Side-chain replacements in an antibody Fv modelled against a YdcH family protein

The target is a bacterial YdcH family protein, or possibly one domain of it: MPVPHDLLADLHVTADAFQALIDKDQTLHGLHKEYNAKDKEVLAAEKNGTNDAAVTRLRRERLLIKDKIERIIHPPK

The starting Fv, numbered sequentially along each chain, is: VH: EVKLVESGGGLVKPGGSLKLSCAASGFTSSRYPMSWVRQTADKRLEWVASIFSEEIILYSGSVKGRFTISRDIARNILYLQMSSLRSEDTAMYYCARSKFPSYGFDYWGQGTLVTVSA VL: DVVVTQTPLSLPVSLGDQASISCRSSQSLLYLGNDTLLEWYLQKPGQSPKLLIYKASNRHSGVPDRFSGSGSGTDFTLKISRVEAEDLGVYYCFQSEYVPDTFGGGTKLEIK

Computed backbone of the complex, before any changes:
Amino acid sequence: MPVPHDLLADLHVTADAFQALIDKDQTLHGLHKEYNAKDKEVLAAEKNGTNDAAVTRLRRERLLIKDKIERIIHPPK
Amino acid sequence: EVKLVESGGGLVKPGGSLKLSCAASGFTSSRYPMSWVRQTADKRLEWVASIFSEEIILYSGSVKGRFTISRDIARNILYLQMSSLRSEDTAMYYCARSKFPSYGFDYWGQGTLVTVSA
Amino acid sequence: DVVVTQTPLSLPVSLGDQASISCRSSQSLLYLGNDTLLEWYLQKPGQSPKLLIYKASNRHSGVPDRFSGSGSGTDFTLKISRVEAEDLGVYYCFQSEYVPDTFGGGTKLEIK
Repeated sequence: MPVPHDLLADLHVTADAFQALIDKDQTLHGLHKEYNAKDKEVLAAEKNGTNDAAVTRLRRERLLIKDKIERIIHPPK
Repeated sequence: EVKLVESGGGLVKPGGSLKLSCAASGFTSSRYPMSWVRQTADKRLEWVASIFSEEIILYSGSVKGRFTISRDIARNILYLQMSSLRSEDTAMYYCARSKFPSYGFDYWGQGTLVTVSA
Repeated sequence: DVVVTQTPLSLPVSLGDQASISCRSSQSLLYLGNDTLLEWYLQKPGQSPKLLIYKASNRHSGVPDRFSGSGSGTDFTLKISRVEAEDLGVYYCFQSEYVPDTFGGGTKLEIK
């Protein structure tokens, strides 16, 4: 069984801190929902033994969403 | 004061296209997540799509690839472009605003009826 | 997909009765811990749905205090302490934690 990817650990934020940011930012809330939906697709593809190219594409899409979240949470100076 | 008015529904053959509009007044729609929700004749409700920003759009699996949600920020209008319509898309289509920051659809329009029939 | 299941499908009552409607989620709706994106809506005949409860237990502005929501995780309940004629219609629960966002099948509150 594929192991769920831990977004909050990757972003270096606590659950309480992330929830507070989502509550103030509709864009961040939408991105978080988008990430969770993509992560579900990745986990399903990994579990089903889907071909390597398809899994790689899904993982890249997930990473792009995470990068957008990271820029909101940790904006460049 | 806050008001949502849908339009553009009608009778369409399978495979056809239709564009729904939702005119918003009393608030700036780009500052809220906006959604389309549909209701079939058996009274079941189905979430269709939400727009959180011009870059963050979510679709139900049943419409992904066939429907496009968008909005005209200057005119305060939300759209749903529907294509490749099927009989299963027959429903009353509601436009809804999400509460911010608390969530929940706090305002709904009256709906516009879409009928997909041969 | 998350399935939310409402029971009962039909709830006949007399005016003044207490009514209770259940919503069960196929997976936990705990959003980052304590905030649960579970709402209740009422659709009266001939009208669009109206928000009653958000985040499982918070009454929307203007909703009478005879309506209360409770629950967390997978099990949620809407209670009406004394049913009035204006409360009749179809009640829906809705989860927006996980895409696709999903409605329950509805519970029709009607007079015995």

All structures and binding outcomes described here are computational predictions, not measurements.

The first candidate carries light-chain L37->Y, and predicted affinity increases. In CDR-L1, the leucine only grazes target H29, whereas the tyrosine packs against it and hydrogen-bonds to target Q19. A longer, polar-tipped ring plausibly suits a position within reach of both residues. This candidate becomes the parent sequence.

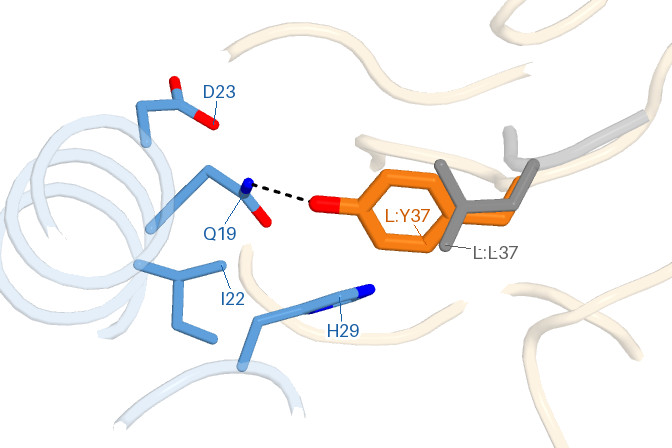
Light-chain L37->Y near target Q19, I22, D23 and H29, with the old side chain in gray, the new one in orange and target residues in blue. Here and below, any dashes link polar atoms that lie close in one sampled model; the discussion ignores those that don't recur across predictions.

Heavy-chain F52->R, F100->Y and Y103->W together rank far lower. In the parent sequence, these aromatic residues of CDR-H2 and CDR-H3 cover target I22 to Q26, along with H29, G30 and K33. The candidate yields no reliable bound structure and is discarded. Arginine near K33 may be electrostatically unfavorable, but the three effects cannot be separated.

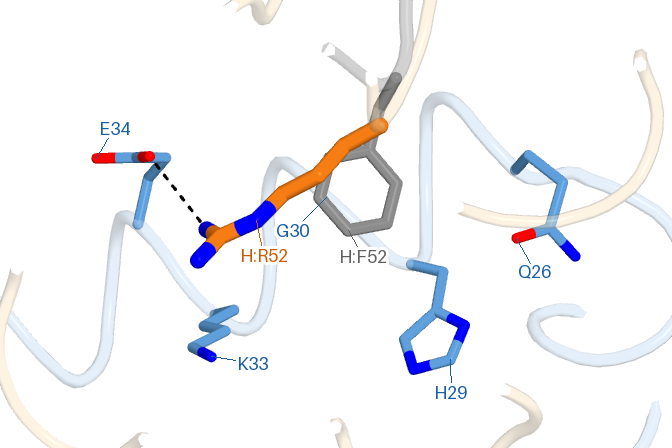
Heavy-chain F52->R with target Q26, H29, G30, K33 and E34.

With heavy-chain L58->I, the Fv is predicted to bind more weakly. Either side chain packs from CDR-H2 against target K33 and E34, but contacts shift elsewhere, and light-chain Y31 loses a hydrogen bond to target N36. Branching close to the backbone may fit this site less well. Leucine is retained.

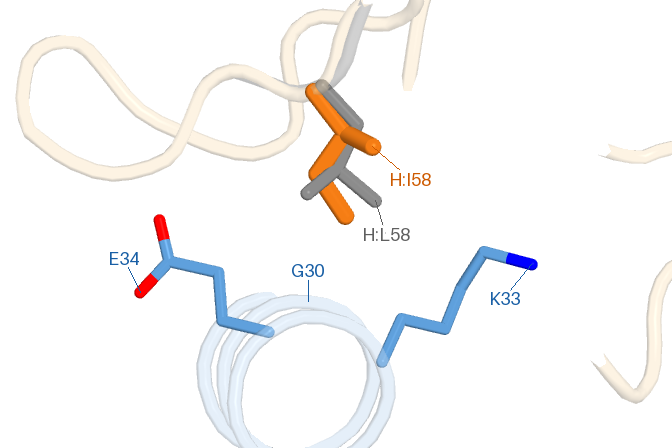
Heavy-chain L58->I with target G30, K33 and E34.

Predicted affinity decreases when heavy-chain Y32->M is combined with light-chain Y31->D and V99->L. Methionine keeps the backbone hydrogen bond to target Q26, and leucine still packs on target K33 and A37. Aspartate hydrogen-bonds to target H32 and N36 but lacks the tyrosine's packing there, while heavy-chain F100 loses contact with target K24 to Q26. Reduced aromatic packing is a possible cause, though no single replacement can be blamed. None is kept.

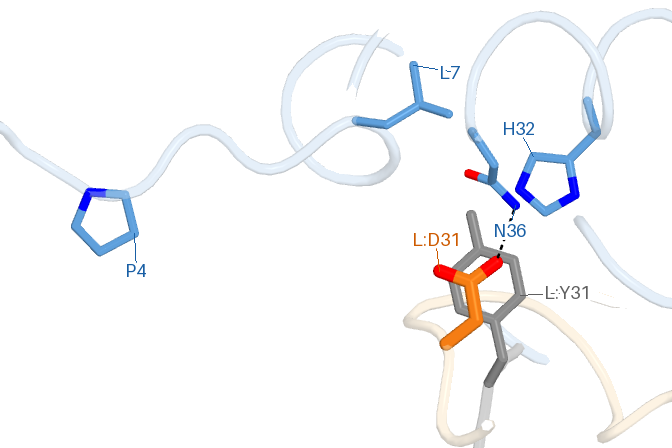
Light-chain Y31->D with target P4, L7, H32 and N36.

A candidate with heavy-chain Y32->W and Y103->G and light-chain L32->D ranks about level with the parent sequence. Tryptophan preserves the backbone bond to target Q26. Glycine gives up a hydrogen bond to the target I22 backbone and packing on H29, and aspartate touches target L8 but no longer H32. Either these contacts are dispensable or the replacements offset one another. The parent sequence stands.

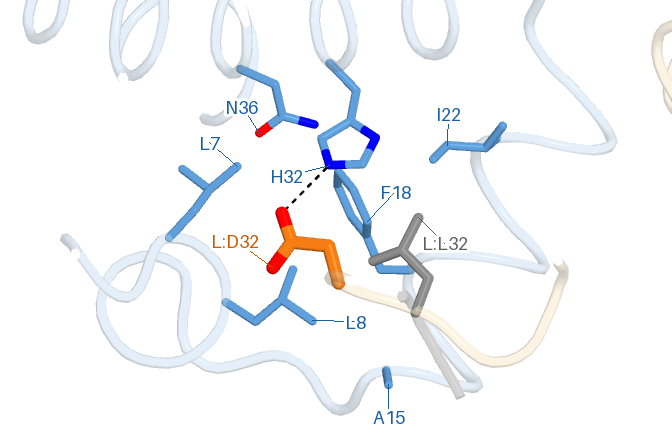
Light-chain L32->D with target L7, L8, A15, F18, I22, H32 and N36.

Heavy-chain S53->F ranks lower and is rejected. The CDR-H2 serine lies just at the edge of target T27, while phenylalanine packs on target Q26 and forms a backbone hydrogen bond to it. Heavy-chain R31 also gains a backbone bond to Q26, but Y32 and F52 lose theirs, suggesting that the ring disturbs its neighbors.

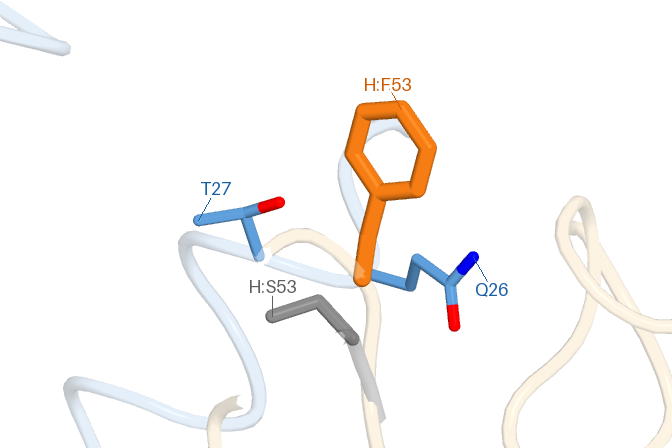
Heavy-chain S53->F with target Q26 and T27.

Light-chain D101->Y causes a large decrease in predicted affinity. The CDR-L3 aspartate forms a salt bridge with target K33, which neutral tyrosine cannot reproduce, and the model no longer places the Fv with confidence. This charge pair probably anchors the complex, although the added bulk may also matter. Aspartate stays.

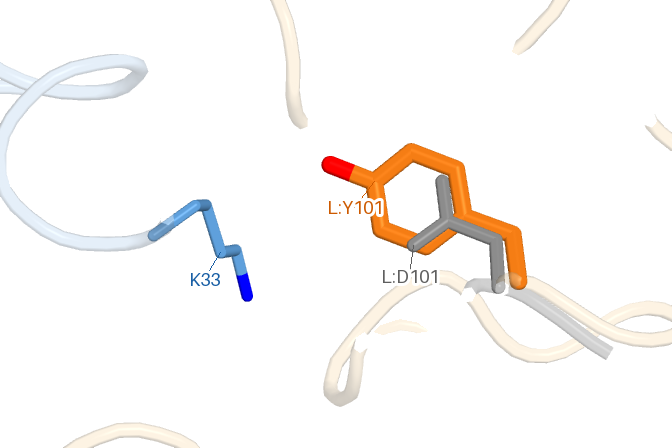
Light-chain D101->Y with target K33.

Heavy-chain S30->T leaves predicted affinity essentially unchanged. This CDR-H1 position hydrogen-bonds to target Q26 through the backbone before and after, so an extra methyl group would be expected to matter little. The replacement is not adopted.

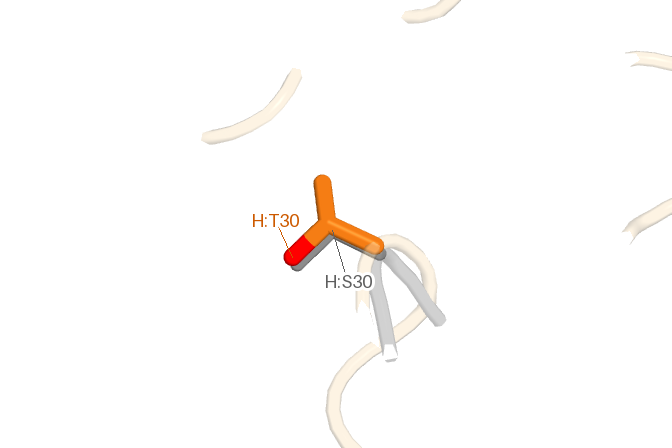
Heavy-chain S30->T, with no target residue close enough to be drawn.

The candidate combining heavy-chain F52->Y with light-chain G33->S and D35->N is predicted to bind more tightly. Tyrosine keeps the backbone bond to target Q26 and the packing on H29 and G30, and adds a hydrogen bond to K33. Serine marginally contacts target D16, as glycine did A15. Asparagine hydrogen-bonds to target Q19 and removes a negative charge from beside target D23. Together these changes appear to outweigh the loss of the heavy-chain S30 and Y32 bonds to Q26 and a salt bridge from light-chain K55 to D23. All three enter the parent sequence.

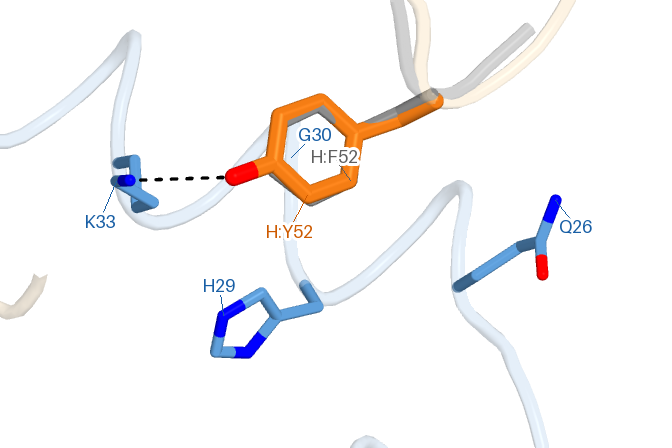
Heavy-chain F52->Y with target Q26, H29, G30 and K33.

Light-chain N35->R, Y37->D and Y98->W rank much lower as a set. Arginine reaches target H29, but the hydrogen bonds from both light-chain N35 and Y37 to target Q19 disappear. Aspartate scarcely reaches H29, and tryptophan merely brushes target N36 from a position that had no stable contact. Losing the Q19 bonds and the tyrosine ring is a plausible explanation, and the set is dropped.

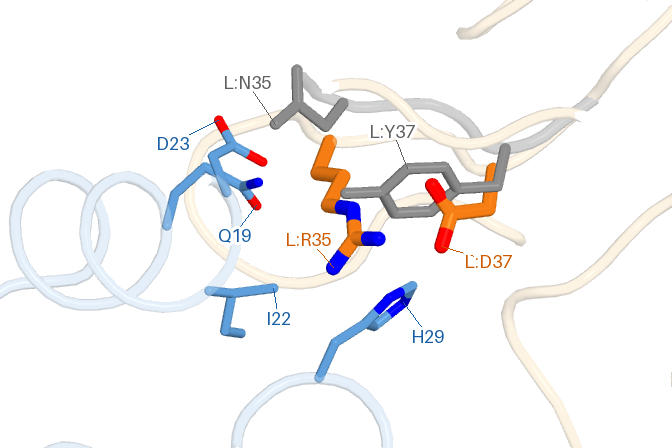
Light-chain N35->R and Y37->D with target Q19, I22, D23 and H29.

For heavy-chain L58->F, predicted affinity stays about the same. The ring maintains packing on target K33 and E34 and extends it to G30, but heavy-chain Y52 loses contact with target H29 and light-chain V99 with K33. The site seems to accommodate a larger hydrophobic group without net benefit, so leucine remains.

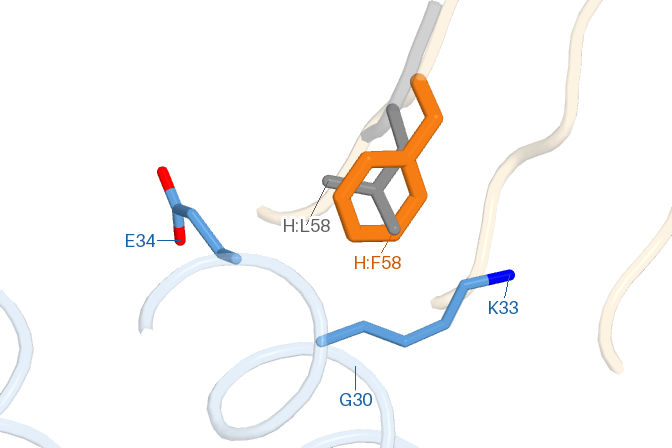
Heavy-chain L58->F with target G30, K33 and E34.

Light-chain S96->Q ranks alongside the parent sequence and is not carried forward. Both residues form a backbone hydrogen bond from CDR-L3 to target K33, which probably explains the tolerance. A new salt bridge elsewhere, between heavy-chain K64 and target E41, brings no evident advantage.

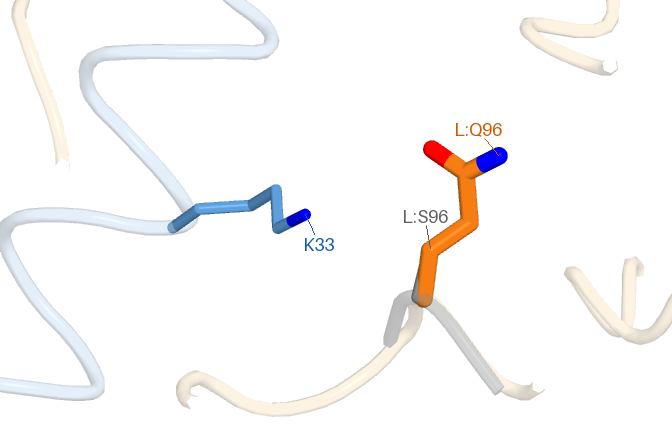
Light-chain S96->Q with target K33.

Predicted affinity increases with light-chain L30->W, which joins the parent sequence. Neither side chain contacts the target consistently, so direct interactions do not explain the result. At target H29, heavy-chain Y103 gains a hydrogen bond and light-chain Y31 gains packing, while heavy-chain Y52 loses its packing. Tryptophan may act indirectly by shaping CDR-L1.

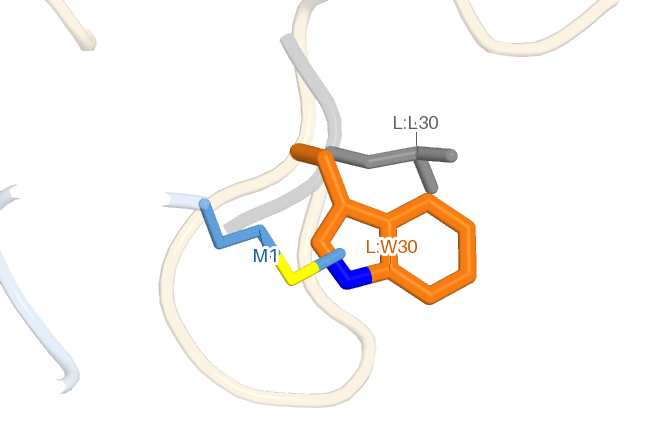
Light-chain L30->W with target M1.

The reversion light-chain N35->D is predicted to bind more weakly. Aspartate still packs against target Q19 and hydrogen-bonds to it, but restores a negative charge near target D23. With the contacts otherwise alike, repulsion is the likely cause, which suggests that asparagine contributed to the earlier triple replacement. Asparagine is kept.

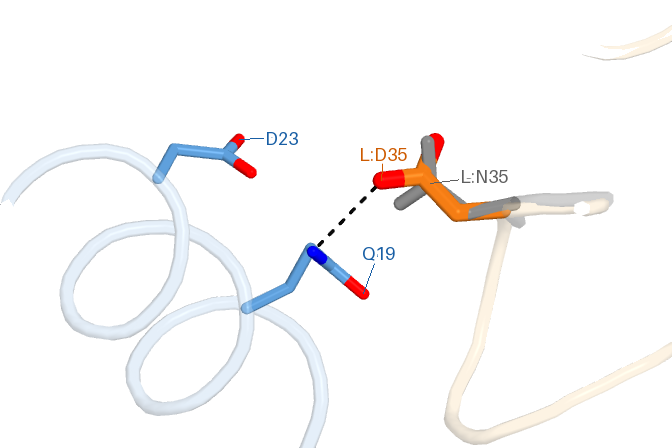
Light-chain N35->D with target Q19 and D23.

Heavy-chain Y32->T ranks lower, leaving the parent sequence unchanged. Both residues only skim target Q26, and light-chain D1 even gains a salt bridge to target K40, so the contacts do not account for the decline. A large aromatic residue may support the surrounding loops, consistent with the earlier candidates containing methionine and tryptophan here.

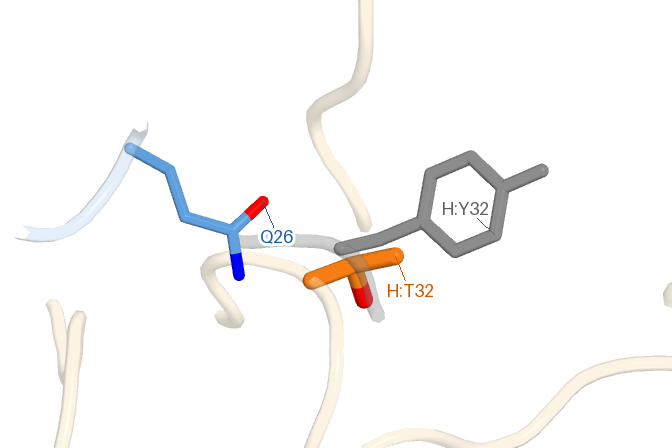
Heavy-chain Y32->T with target Q26.

Predicted affinity decreases sharply for heavy-chain S53->T and L58->T combined with light-chain D101->Y. The original residues pack on target T27, K33 and E34 and supply the K33 salt bridge, but the candidate has no dependable binding geometry and is set aside. Because D101->Y does the same alone, little can be inferred about either threonine.

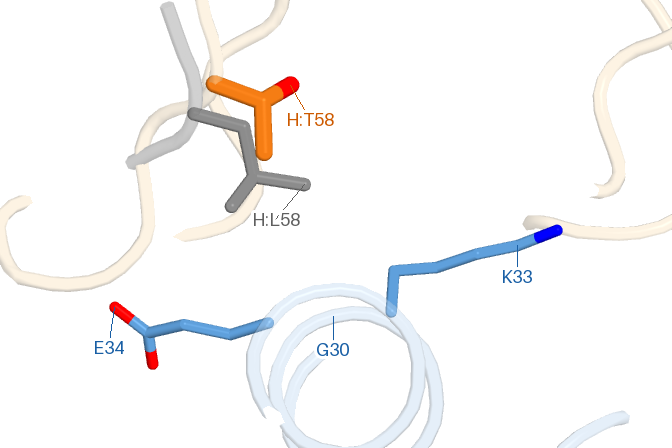
Heavy-chain L58->T with target G30, K33 and E34.

The best design overall carries heavy-chain F52->Y and light-chain L30->W, G33->S, D35->N and L37->Y. It ranks far higher than the starting Fv, and its interface is predicted with confidence.

Its sequence is: VH: EVKLVESGGGLVKPGGSLKLSCAASGFTSSRYPMSWVRQTADKRLEWVASIYSEEIILYSGSVKGRFTISRDIARNILYLQMSSLRSEDTAMYYCARSKFPSYGFDYWGQGTLVTVSA VL: DVVVTQTPLSLPVSLGDQASISCRSSQSLWYLSNNTYLEWYLQKPGQSPKLLIYKASNRHSGVPDRFSGSGSGTDFTLKISRVEAEDLGVYYCFQSEYVPDTFGGGTKLEIK

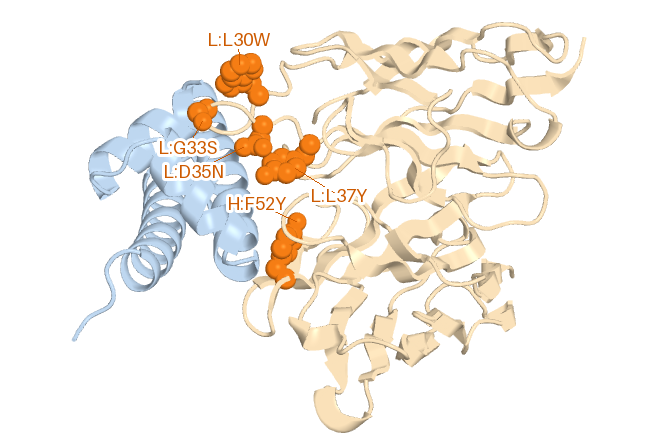
The final complex, with the target in pale blue, the Fv in pale orange and side chains that differ from the start as orange spheres.

Against this largely helical surface, the predictions favor a binder that surrounds target K33. Light-chain D101 provides the negative charge, heavy-chain Y52 and light-chain S96 provide hydrogen bonds, and heavy-chain L58 and light-chain V99 provide hydrophobic packing. Around target Q19, they favor neutral hydrogen-bonding side chains, namely light-chain N35 and Y37, with light-chain S33 bonding to target D16 in the final model.

Aromatic residues cover much of the remainder: heavy-chain F100 lies over target D23 to Q26, and heavy-chain Y103 and light-chain Y31 and Y37 gather around target H29, although the individual importance of F100, Y103 and Y31 is unresolved. The predictions also prefer large aromatics at light-chain position 30 and heavy-chain position 32, despite little direct contact, and small serine over phenylalanine at heavy-chain position 53. They disfavor isoleucine at heavy-chain position 58, an acidic residue beside target D23 and, most strongly, replacing the aspartate that pairs with target K33.